User: What surface does this minibinder cover on its target, a YdhG-like domain-containing protein from Maritalea myrionectae?

Target sequence: MTPEIGNEITNKVNELILALCPDAGFTSKYGGTLIETVAGDPKSAIGGLFCYENHASFEFSNGATFDDPNHHLEGKGKYRRHLKLVTAKDIDEKQLEFYLRQALC

Starting binder: MLSDKDFNALIAKAKKGDSDAVLDLFFWHANNQTMLTDEFIAGSRRLLAMMKKYLGKFKDPEIRRRVEAGIADVSQFLKEYDAANN

This is the structural model for those sequences.
């Protein structure tokens, strides 16, 4: 994943989150970016964006509880699920907003 | 949040280089760091010690850098906790 693609994914993900949750915060931790529903409040973290060589992973710390009718969520853990984002088109194609609305409620 | 059994299982997986287990432990640490119980602090110390000791099990350079960032973040958290509780 080129830096340009990674930046585009990050920018669009952050824009979408702020549109849904104007109070959201973005904190660099653990080698990624934590998504806090209340900026500066670590206990409000619902997940994070982690960028790798060939993709970004949007992690939902409690994604196992989500409705997933189109089976976009990946992961086998007890609680955590993720969306694999290879290009910014995946934000729409994998319905990131649909899952964000479940995490933010 | 995590039972002792579930926490210990994640630590055991992380010791073998399981990066998903480490990520689960990171979210555990993030979500609980405003509840400064003895159990959470002890778990944080165990997480830090495990990451330091078993860093070599993470072969992918990107994963290794993420674990190193986790070491720095958890270490700083504990440093601040220890300073506040003098």
């Amino acid at each position: 994943m080129t830096p340009e693609i990674g930046n585009e994914i990050t920018n669009k993900v952050n824009e979408l989150i702020l549109a849904l949750c104007p109070d959201a915060g973005f904190t660099s931790k653990y080698g990624g970016t934590l998504i806090e529903t209340v900026a500066g409040d670590p206990k409000s973290a619902i997940g994070g964006l982690f960028c790798y060589e060939n993709h970004a992973s949007f992690e939902f710390s409690n994604g196992a509880t989500f409705d997933d009718p189109n089976h976009h969520l990946e992961g086998k853990g007890k609680y955590r699920r993720h969306l694999k984002l290879v290009t910014a088109k995946d934000i729409d194609e994998k319905q990131l907003e649909f899952y964000l609305r479940q995490a933010l409620c | 949040m995590l039972s002792d059994k579930d926490f210990n299982a994640l630590i055991a997986k992380a010791k073998k280089g399981d990066s998903d287990a480490v990520l689960d432990l990171f979210f555990w640490h993030a979500n609980n760091q405003t509840m400064l119980t003895d159990e959470f602090i002890a778990g944080s110390r165990r997480l830090l010690a495990m990451m330091k000791k078993y860093l070599g099990k993470f072969k992918d350079p990107e994963i290794r850098r993420r674990v190193e960032a986790g070491i720095a973040d958890v270490s700083q958290f504990l440093k601040e906790y220890d300073a506040a509780n003098n």

Expert: It covers a patch of strands, including target L34, F50 and E59, and the loops carrying Y30, Y52 and R80, mainly with its second and fourth helices. All structures and binding effects here are computed, not measured, and may be mistaken.

User: What does D24E/E62D do to the binder?

Expert: It scores level with the start, which stays. Position 24 still forms a salt bridge with target R80. The shorter acid at 62 still lies against target Y52 and hydrogen-bonds to the backbone of E53.

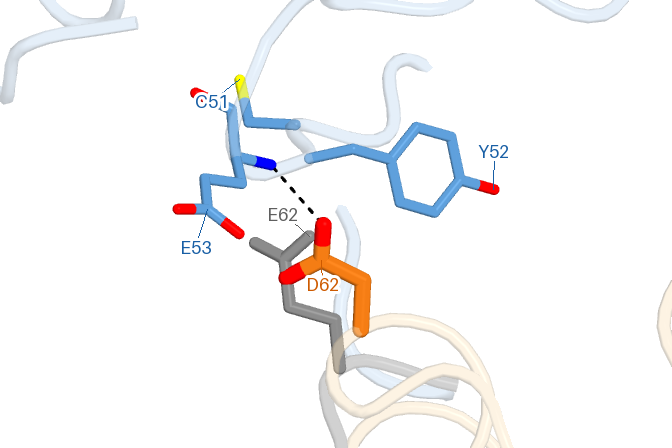
E62D beside target C51, Y52 and E53, with the old side chain gray, the new one orange and the target blue. The close-ups each come from a single predicted structure, whose polar contacts are dashed; a bond that most other predictions lack is treated as absent in the text.

User: And D20E/E62D?

Expert: This scores above the start and becomes the best design so far. Both positions keep their contacts. The longer E20 may reach target R80 more comfortably, but neither substitution is tested alone.

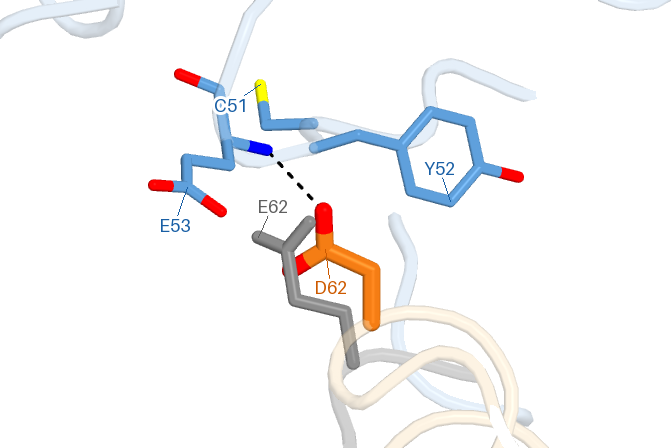
E62D near target C51, Y52 and E53.

User: What about R66N/G70N, in helix 4?

Expert: The modelled interaction gets much weaker, so the pair is dropped. N66 keeps the hydrogen bond to target Y52 but leaves F50. N70 bonds to the backbone of target Y30, while binder A30 and A69 lose contacts with that tyrosine, suggesting crowding.

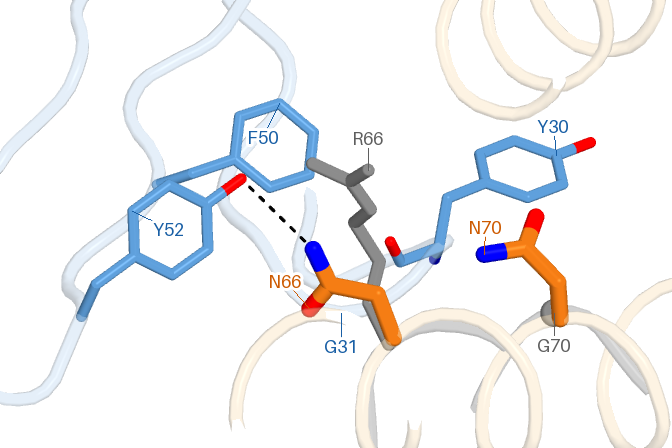
R66N/G70N with target Y30, G31, F50 and Y52.

User: How does F27I/T34K/D73Y fare?

Expert: It scores far below the best design so far. Binder F27 rests on target L34, G47, F50, E59 and R80, whereas isoleucine only grazes S61 and R80. K34 gains a hydrogen bond to target G40's backbone, and Y73 loses one to Y30's. Losing the ring is a plausible cause, though not isolated.

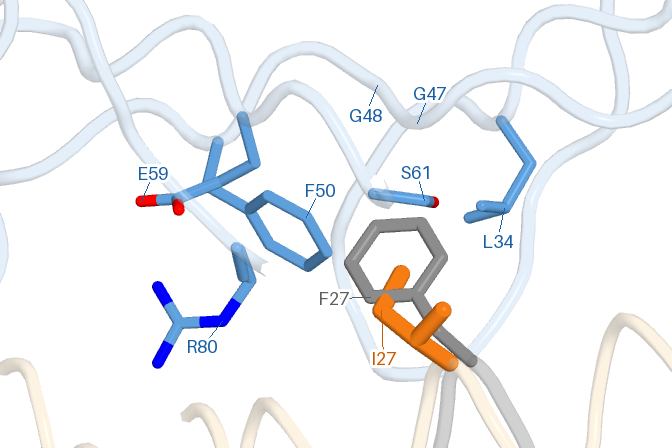
F27I among target L34, G47, G48, F50, E59, S61 and R80.

User: What happens with Q33E?

Expert: It is computed to be favorable and is carried forward. This loop residue's hydrogen bond to target K29 becomes a salt bridge, while contact with P42 persists. Pairing opposite charges probably explains the gain, and binder F26 adds a backbone hydrogen bond to target Y30.

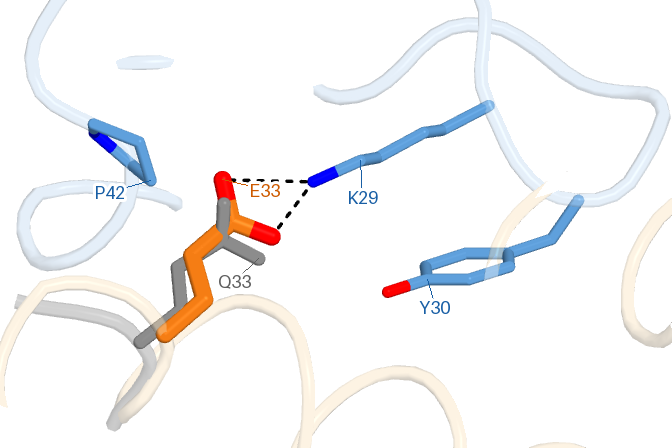
Q33E with target K29, Y30 and P42.

User: And E20D/T34V/D62M?

Expert: By the model, this design is much less likely to bind. D20 still pairs with target R80, and V34 still touches P42. M62 keeps target Y52 but loses E53 and its backbone hydrogen bond. The three effects cannot be separated.

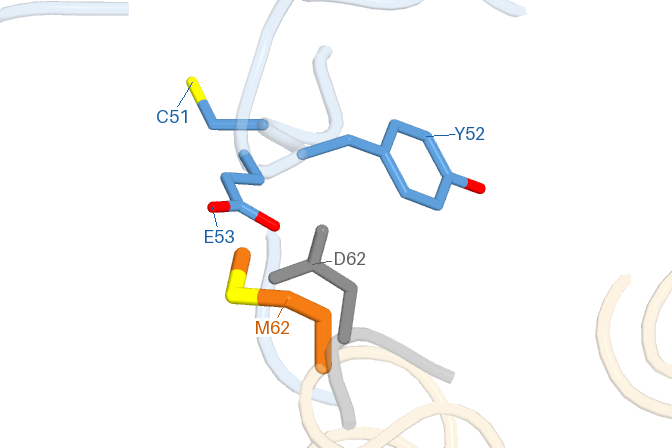
D62M beside target C51, Y52 and E53.

User: What does E20V/D24E do?

Expert: It scores below the best design so far. E24 keeps its salt bridge to target R80, but valine has no charge and makes no lasting contact. Binder D6 also loses its salt bridge to target K78. The missing acid at 20 is the likelier cause.

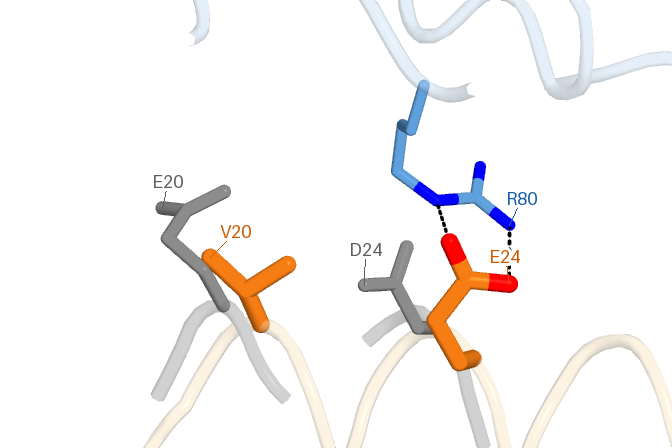
E20V/D24E around target R80.

User: How about E20K/E33Q?

Expert: The pair is computed to be strongly unfavorable. The salt bridges to target R80 and K29 from these positions both vanish, and K20 brings a positive charge near the arginine, which may add repulsion.

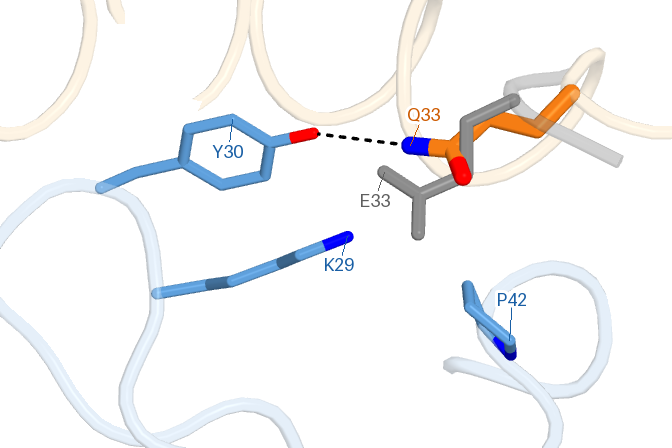
E33Q with target K29, Y30 and P42.

User: What about K53E, in helix 3?

Expert: The modelled interaction is essentially unchanged, and the lysine stays. Neither side chain makes sustained contact with the target, which probably explains why reversing the charge matters little.

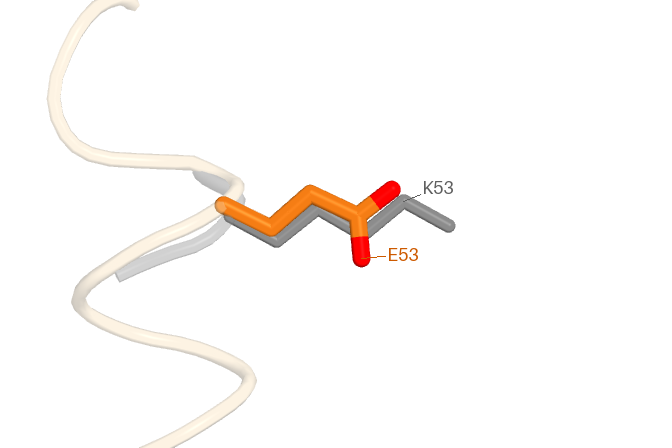
K53E, with no target residue close enough to draw.

User: And D62N?

Expert: It scores far below the best design so far. Asparagine still touches target Y52 but loses E53 and the hydrogen bond to its backbone. Removing an acid beside a glutamate might seem helpful, but here the carboxylate may be the better acceptor for the backbone.

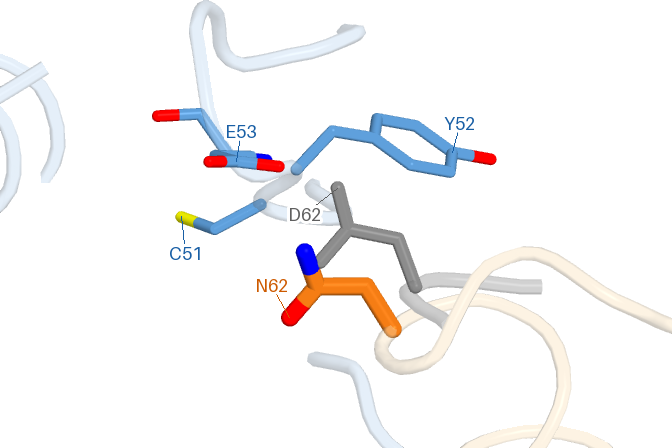
D62N near target C51, Y52 and E53.

User: What comes of F26R/N31M, in helix 2?

Expert: The modelled interaction weakens sharply. R26 still lies against target Y30, but M31 gives up asparagine's hydrogen bond to the backbone of target A45 and only brushes its neighbors. Binder L23 also slips off target F50 and E59. Either substitution could be responsible.

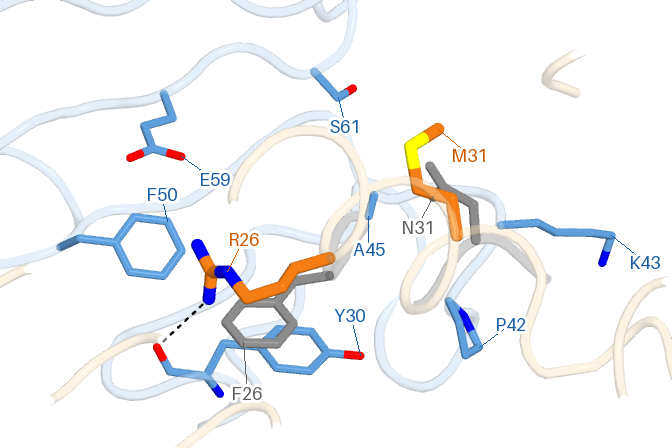
F26R/N31M with target Y30, P42, K43, A45, F50, E59 and S61.

User: What does E20Q do?

Expert: It makes the design much less likely to bind, by the model. Glutamine is similar in size and still hydrogen-bonds to target R80, but cannot form the salt bridge. As a lone substitution, it points to the negative charge as what matters.

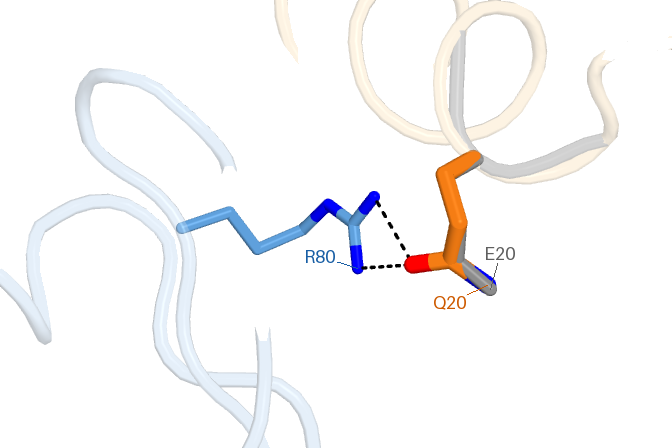
E20Q beside target R80.

User: And R66L?

Expert: It scores about the same, so arginine stays. Leucine loses the hydrogen bond to target Y52 but nestles against G31, F50 and Y52. Nonpolar contact apparently makes up the difference.

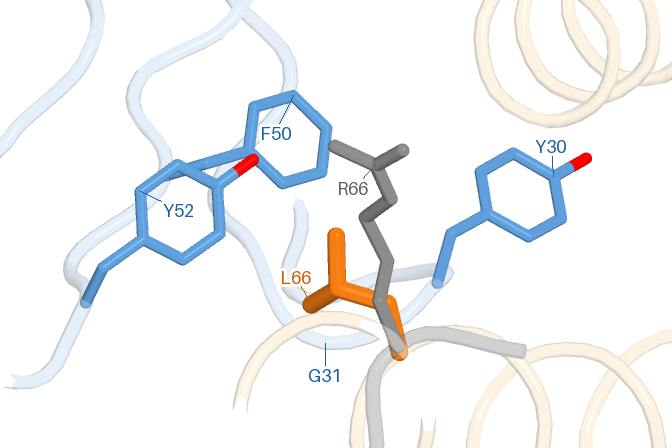
R66L with target Y30, G31, F50 and Y52.

User: How does E33D/R66Y/G70A do?

Expert: It is computed to be highly unfavorable. D33 keeps the salt bridge to target K29, Y66 covers G31, F50 and Y52 and bonds to C51's backbone, and A70 meets Y30. Binder L23, D62 and D73 lose contacts, so the added bulk may displace them, but the contacts give no clear explanation.

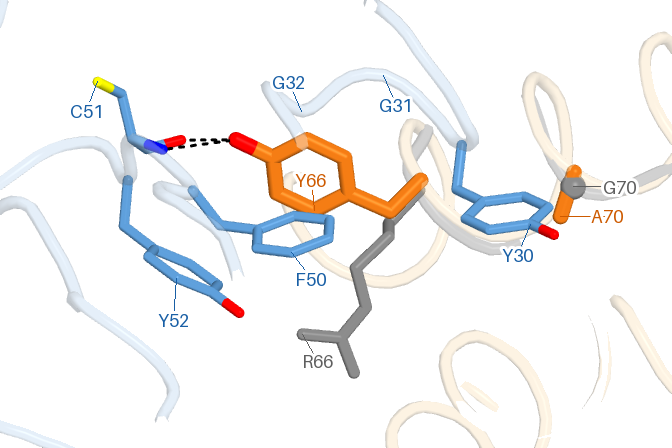
R66Y/G70A among target Y30, G31, G32, F50, C51 and Y52.

User: What about A9D/F26Q/E39G?

Expert: The modelled interaction gets stronger, making this the best design so far. Positions 9 and 39 have no stable target contact, and Q26 meets target Y30 much as phenylalanine does. Binder L2, D6 and E20 gain contacts with target Y79, K78 and G77, respectively, while L23 leaves F50 and E59. A shift toward that loop may help, but no single substitution can be credited.

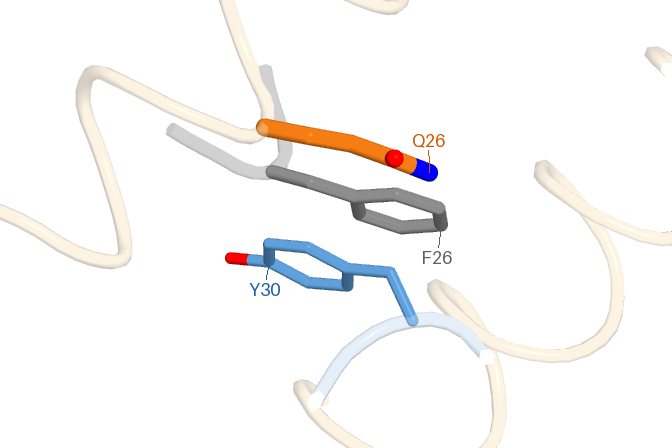
F26Q against target Y30.

User: And Q26P/A69I?

Expert: This design scores far below the best so far. I69 reaches target G31 as well as Y30, but P26 loses the backbone hydrogen bond to Y30 and may distort helix 2. Binder D24 trades backbone bonds with target K78 and Y79 for a salt bridge to R80.

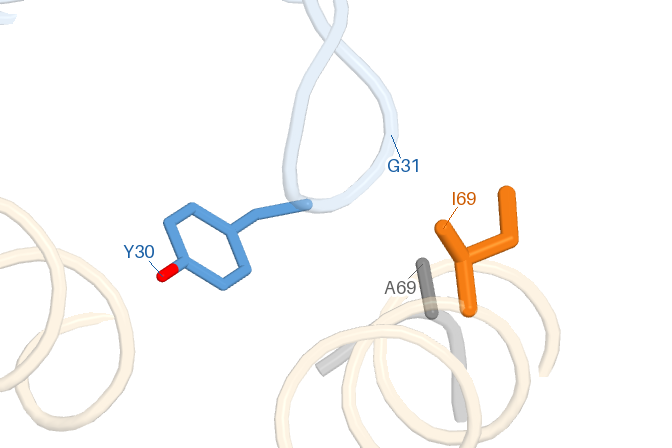
A69I with target Y30 and G31.

User: What does L10M/D62L do?

Expert: It scores about level and is not carried forward. M10 settles against target K78 and Y79, where leucine only skims Y79. L62 keeps target Y52 but loses the bond to E53's backbone, so that bond is not always essential. The new packing may offset its loss.

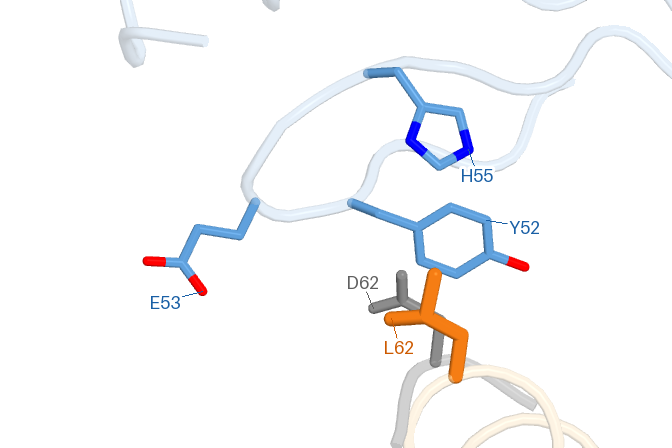
D62L near target Y52, E53 and H55.

User: Which design is best overall?

Expert: The one carrying A9D/D20E/F26Q/Q33E/E39G/E62D. It scores far above the start, with a confidently predicted interface.

Its sequence: MLSDKDFNDLIAKAKKGDSEAVLDLQFWHANNETMLTDGFIAGSRRLLAMMKKYLGKFKDPDIRRRVEAGIADVSQFLKEYDAANN

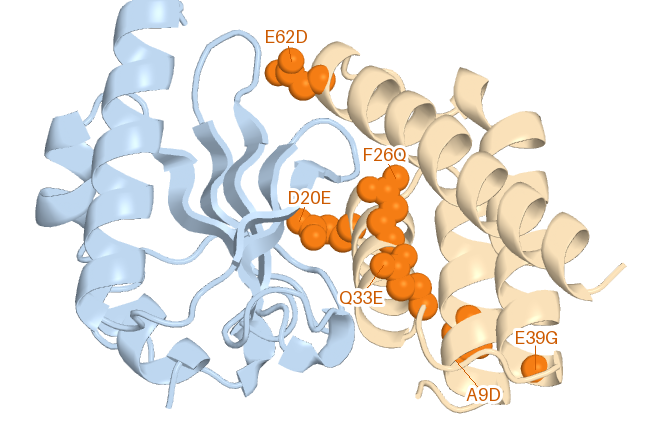
The final complex, with the target pale blue, the binder pale orange and side chains that differ from the start as orange spheres.

User: What does this target want from a binder?

Expert: The predictions favor acids facing its basic residues: glutamate at binder 20 for target R80 and at 33 for K29, each supported by a lone substitution. Binder D6 pairs with target K78, and D24 holds that loop's backbone. Binder F27 spreads an aromatic ring over the strands, and N31 bonds to the backbone of target P42 and A45, though neither is tested alone.

Around target Y30, the predictions favor keeping binder Q26, A69, G70 and D73. Position 66 accepts arginine or leucine against target F50 and Y52. At 62, aspartate is strongly preferred to asparagine, although leucine is tolerated alongside M10.

They argue against neutral or positive residues at 20 and, less directly because other substitutions come with them, against losing the ring at 27, proline at 26, and extra bulk at 69 or 70.